The starting design is a helical minibinder of 83 residues, set against the maintenance system killer protein from Prevotella.

Target sequence: MKQQVKSAIHLKDVQLFLDECQRKRERVWITALTSKGEIHQYDGWLVQSSHWRAGTHDFLNPVSRQIRKVRDVLIFSINGHPVYI

Starting binder: QRRREREERAAREAAFEELFARFGGPAYSELPESVRRRHRQALAALIPGASSSEFFSGLRRSARRMPDPELARLLLELVARLQ

Computed backbone of the complex, before any changes:
């Protein structure tokens, strides 16, 4: 089992990572903060759309079909890897 | 006036550090201190339009919804300490 010290994701790489997940239709596990201070977990969601100018992504819950917009800078982690600037 | 704004920003920086240490995954605390400091400073600057009151109210709402009671206590303690 690999040590995760060097597995963090720089914010500049988040868009590429999530765009690849969207293309491959891979589920993602994301914990993020809203601008209103709410913590939300998106466990096993799909990447619905990317909004590069806004720096956001929309995620789709494949069971409930709920769609939520997340600001990339407020993502704590993707698939257990911390996001940093 | 500017002193109040600096105190509110510093509180957001402290909150982001603790939130990322808890929710960012096991590798966050292993990042160099300079990287973590730059990160929390950048985040604290990105939400200056939201009042600290609204931000901490959101953390309280998250604590009420948190199924893990240890995480709920962490969030409430953070709000009480930093607000």
């Amino acid at each position: 089992m690999k040590q995760q010290v060097k597995s963090a994701i720089h914010l500049k790489d988040v868009q590429l990572f999530l765009d690849e997940c969207q293309r491959k239709r891979e589920r993602v596990w994301i914990t993020a903060l809203t601008s209103k201070g709410e913590i939300h977990q998106y466990d096993g969601w799909l990447v619905q759309s990317s909004h590069w100018r806004a720096g956001t992504h929309d995620f789709l819950n494949p069971v409930s079909r709920q769609i939520r917009k997340v600001r990339d800078v407020l993502i704590f982690s993707i698939n257990g890897h911390p996001v940093y600037i | 006036q500017r002193r109040r704004e600096r105190e509110e920003r510093a509180a957001r920086e402290a909150a982001f550090e603790e939130l990322f240490a808890r929710f960012g995954g096991p590798a966050y605390s292993e990042l160099p201190e300079s990287v973590r400091r730059r990160h929390r400073q950048a985040l604290a600057a990105l939400i200056p339009g939201a009042s600290s009151s609204e931000f901490f109210s959101g953390l309280r709402r998250s604590a009420r919804r948190m199924p893990d009671p240890e995480l709920a206590r962490l969030l409430l303690e953070l709000v009480a300490r930093l607000q």

The binder's first helix lays F20 and F23 against target F76, its second covers target P82, and its third meets the target's tail, Y84 and I85. The fourth runs along target K36 to I39, forming backbone hydrogen bonds and salt bridges. All structures and binding outcomes here are computed predictions, not measurements. Each variant is compared with its parent, the best design up to that point, and replacements always refer to the binder.

Q: I47, in the third helix, has no lasting contact with the target. What does I47L do?

A: Predicted affinity is essentially unchanged, and the parent stays. L47 reaches target L74 and binder L59 meets target I39, but these contacts apparently add little.

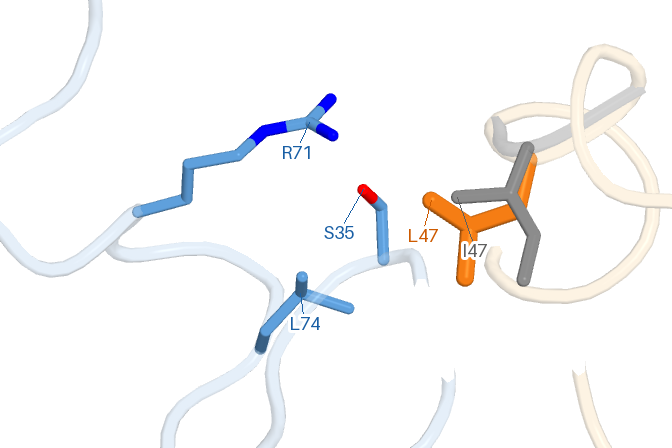
I47L near target S35, R71 and L74, with the old side chain gray, the new one orange and target residues blue. Throughout, dashed lines are the polar contacts of just the one model drawn; only those that persist from model to model count as bonds in the text.

Q: F20 rests against target I75 and F76, while P48 makes no regular contact. How does F20M/P48L fare?

A: The pair is predicted to impair binding and is set aside. The variant has no reliable modelled placement. Losing an aromatic ring beside target F76 could be responsible, but this comparison cannot separate the replacements.

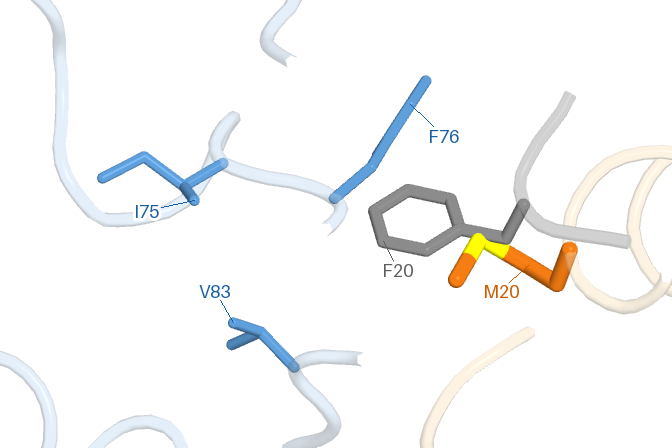
F20M beside target I75, F76 and V83.

Q: G24, in the first helix, only grazes target F76, S77 and G80 to P82. What happens when the starting design receives G24A/I47L?

A: Predicted affinity increases greatly, and this becomes the parent. A24 sits against target P82 and L47 against target L33, although binder L19 and F23 leave target F76, and binder L43 leaves target V73. Since I47L alone was neutral, G24A probably drives the gain, perhaps with help from L47. Alanine favors a helix more than glycine does, and its methyl group may fill a small gap.

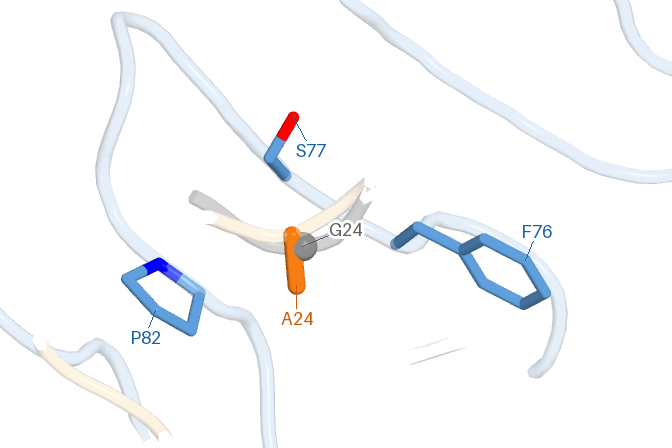
G24A with target F76, S77 and P82.

Q: E30 brushes target V5, and E54 forms a salt bridge with target K36. What follows from E30W/E54Q?

A: This variant is expected to reduce affinity sharply and is dropped. Its position on the target is uncertain. Glutamine cannot supply the salt bridge's negative charge, and tryptophan adds bulk at the interface's edge; either could matter.

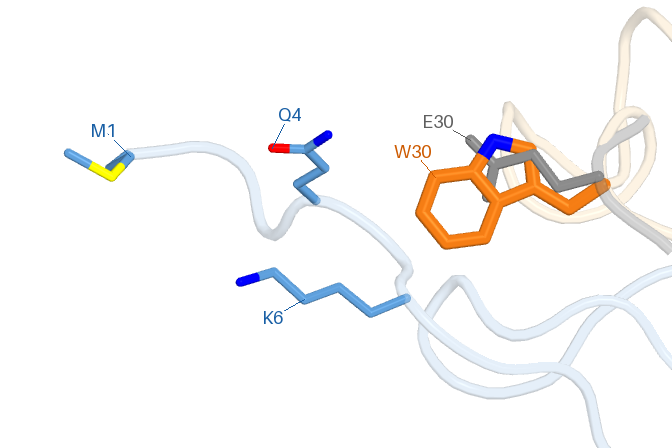
E30W near target M1, Q4 and K6.

Q: In the current parent, F20 lies against target F76. What does F20M do by itself?

A: It is predicted to impair binding severely, so F20 stays. No dependable binding arrangement emerges. Methionine is also hydrophobic, which suggests that this site needs phenylalanine's flat, rigid shape as well as its nonpolar character.

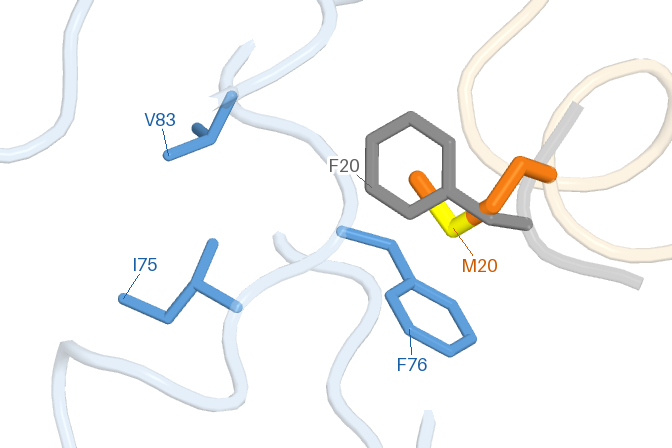
F20M alongside target I75, F76 and V83.

Q: H39 touches target Y84 and I85 and hydrogen-bonds to the backbone of I85. How does H39I compare?

A: Predicted affinity decreases steeply, and H39 is retained. The model cannot place this variant with confidence. Isoleucine's side chain forms no hydrogen bonds, so the target's tail probably loses a polar anchor.

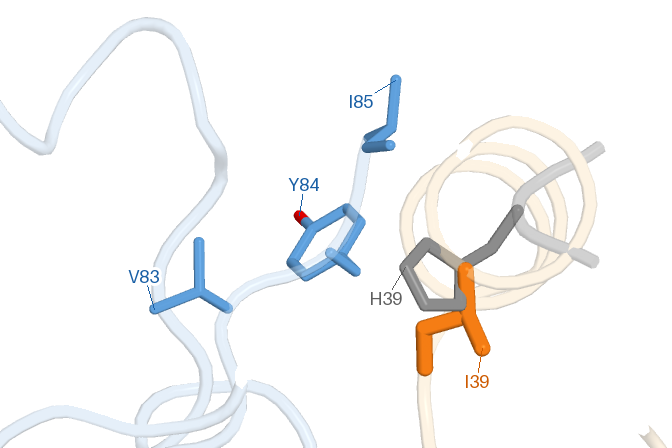
H39I, overlaid on the parent's pose, with target V83, Y84 and I85.

Q: L47 contacts target L33. What is the effect of L47G?

A: A large decrease in affinity is predicted, leaving the parent in place. The modelled docking becomes unreliable. Glycine removes a hydrophobic side chain and loosens helices, so the binder's own fold may suffer along with the contact.

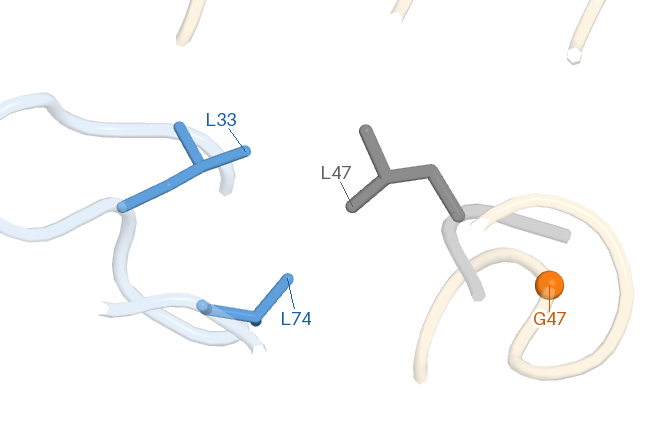
L47G near target L33 and L74.

Q: Neither F16, in the first helix, nor P48, in the third, keeps contact with the target. What comes of F16L/P48L?

A: The pair is expected to enhance affinity, and both replacements carry forward. Neither leucine engages the target, so contacts do not explain the gain. Replacing proline may steady the third helix, or L16 may fit better within the binder, but neither replacement is tested alone.

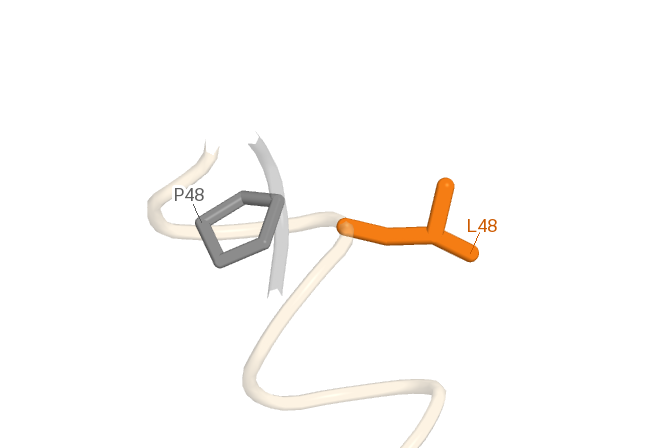
P48L, with no target residue close enough to be drawn.

Q: F20 meets target F76, and A27 meets target P82. How does F20W/A27V perform?

A: It is predicted to impair binding heavily and is discarded. No trustworthy pose results. Both side chains grow, so crowding is plausible, though it cannot be assigned to either position.

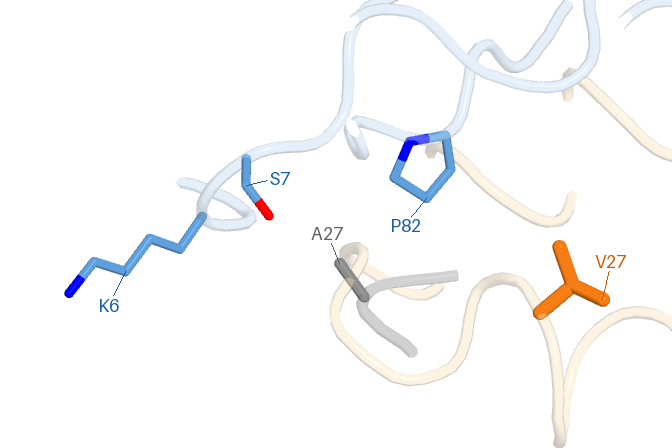
A27V, superimposed on the parent's pose, with target K6, S7 and P82.

Q: E54 lies against target K36. What does E54Y change?

A: Predicted affinity decreases markedly, so E54 remains. Y54 still touches target K36. Binder A24 gains target F76, while binder L19 and L47 lose target I39 and L33, respectively. This variant and the earlier one containing E54Q both remove a negative charge near the lysine, suggesting that charge matters more than touch alone.

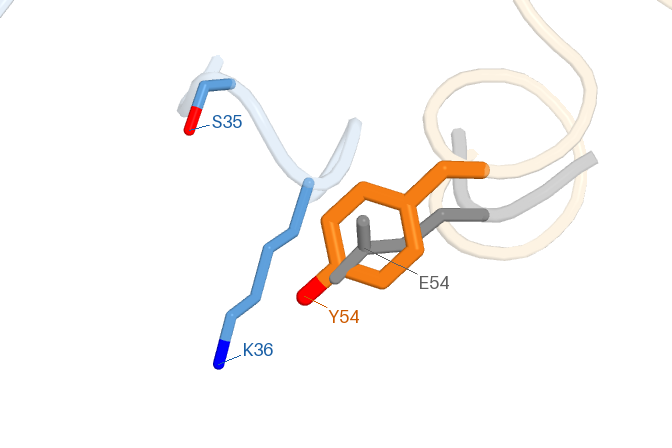
E54Y beside target S35 and K36.

Q: F20 contacts target F76, while L59 lies against target G37 and shares a backbone hydrogen bond with it. What about F20D/L59K?

A: The combination is expected to reduce affinity drastically and is not kept. Its binding geometry is unresolved. Both replacements put charges at hydrophobic positions, where shedding water is probably costly, but their separate effects are unknown.

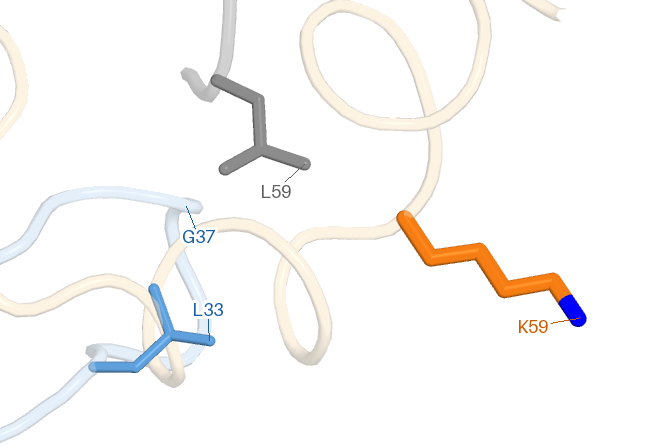
L59K, laid over the parent's pose, with target L33 and G37.

Q: F23 sits against target T31 and I39. What results from F23I?

A: It is predicted to improve binding, giving a new parent. I23 keeps both contacts and adds target F76. Binder A24 and L43 also meet F76, and binder S62 settles against target I39, while the L19 and L47 contacts with target I39 and L33 disappear. The smaller, branched side chain may let neighboring residues close around the target's strands.

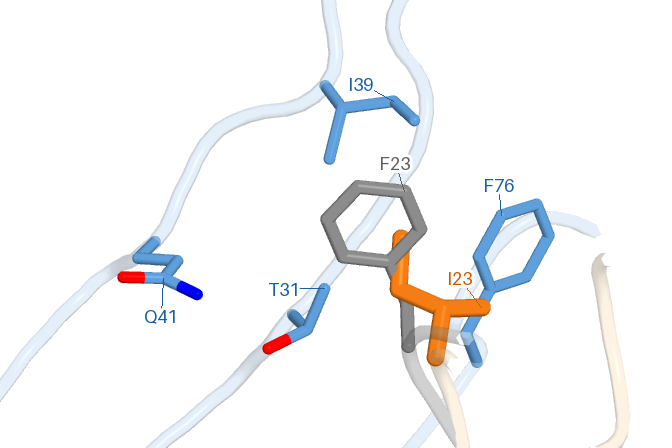
F23I among target T31, I39, Q41 and F76.

Q: L59 still touches target G37 and hydrogen-bonds to it through the backbone. How does L59V fare?

A: Predicted affinity decreases, and L59 stays. V59 preserves both interactions, so the contacts offer no explanation. Valine is shorter and less favorable in helices, which might weaken support for the fourth helix.

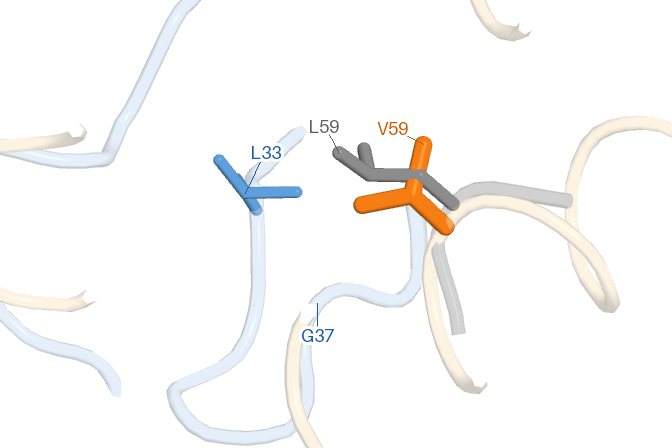
L59V near target L33 and G37.

Q: L43 contacts target F76, and L59 contacts target G37. What does L43F/L59F bring?

A: It is expected to reduce affinity substantially, and the parent stands. Both rings keep the old contacts and reach target L33, with F43 also meeting target L74. However, binder A27 loses target S7, and binder S62 no longer rests against target I39. The added bulk may push the binder out of its fit, though neither ring can be singled out.

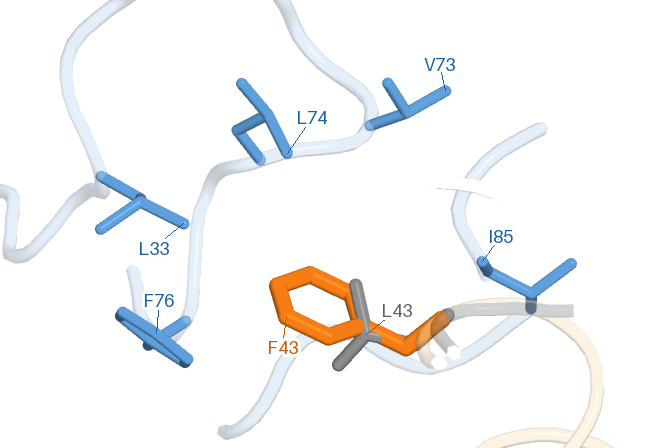
L43F with target L33, V73, L74, F76 and I85.

Q: L46 rests on target V73. What happens with L46Y?

A: This replacement is predicted to impair binding and is left behind. Y46 touches target V73 and L74. Binder L43 shifts from target F76 to I85, and binder S62 loses its close fit against target I39, while binder L19 and F55 gain target F76 and S35, respectively. The larger ring seems to rearrange the interface without improving it.

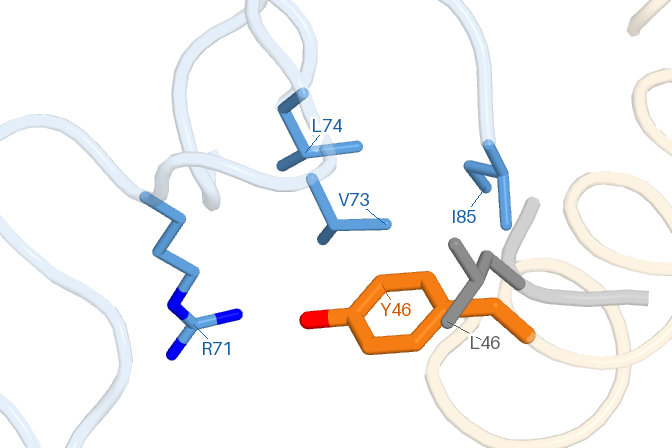
L46Y near target R71, V73, L74 and I85.

Q: F20 touches target F76, and A24 touches target F76 and P82. What is the result of F20M/A24Q?

A: Predicted affinity decreases strongly, so neither replacement is adopted. Both positions keep their contacts, and Q24 hydrogen-bonds to the backbone of target F76 and V83. Yet binder I23, A27 and L31 lose target I39, S7 and A8, respectively. F20M was unfavorable alone in an earlier parent, so glutamine's own effect is unclear.

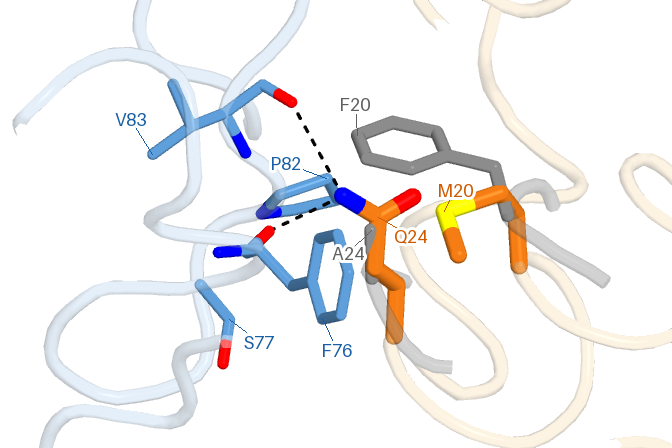
A24Q and F20M with target F76, S77, P82 and V83.

The best design carries F16L/F23I/G24A/I47L/P48L. It is expected to enhance affinity greatly over the start, and its interface is modelled with confidence.

Final binder: QRRREREERAAREAALEELFARIAGPAYSELPESVRRRHRQALAALLLGASSSEFFSGLRRSARRMPDPELARLLLELVARLQ

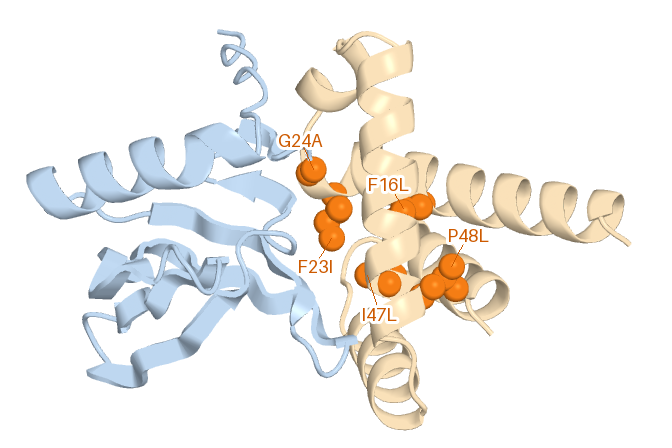
The final complex, with the target pale blue, the binder pale orange and side chains that differ from the start as orange spheres.

For this target, the predictions favor a closely fitted hydrophobic patch over target T31, I39, F76 and P82, with binder phenylalanine at 20, isoleucine at 23 and a small alanine at 24. They favor polar partners around it: binder H39 for the backbone of target I85, and an acidic E54 near target K36. The final model also retains a salt bridge from binder R61 to target E38 and hydrogen bonds to the backbone of target G37 and I39.

Leucine suits binder positions 43, 46 and 59, position 47 appears to need a substantial hydrophobic side chain, and the leucines at 16 and 48 are favored as a pair. The predictions argue against methionine at 20, glycine at 47, valine at 59 and tyrosine at 46 or 54. They also discourage, on evidence from paired replacements only, charges at 20 and 59 or extra bulk at 20, 27, 43 and 59, even where a larger side chain reaches more of the target.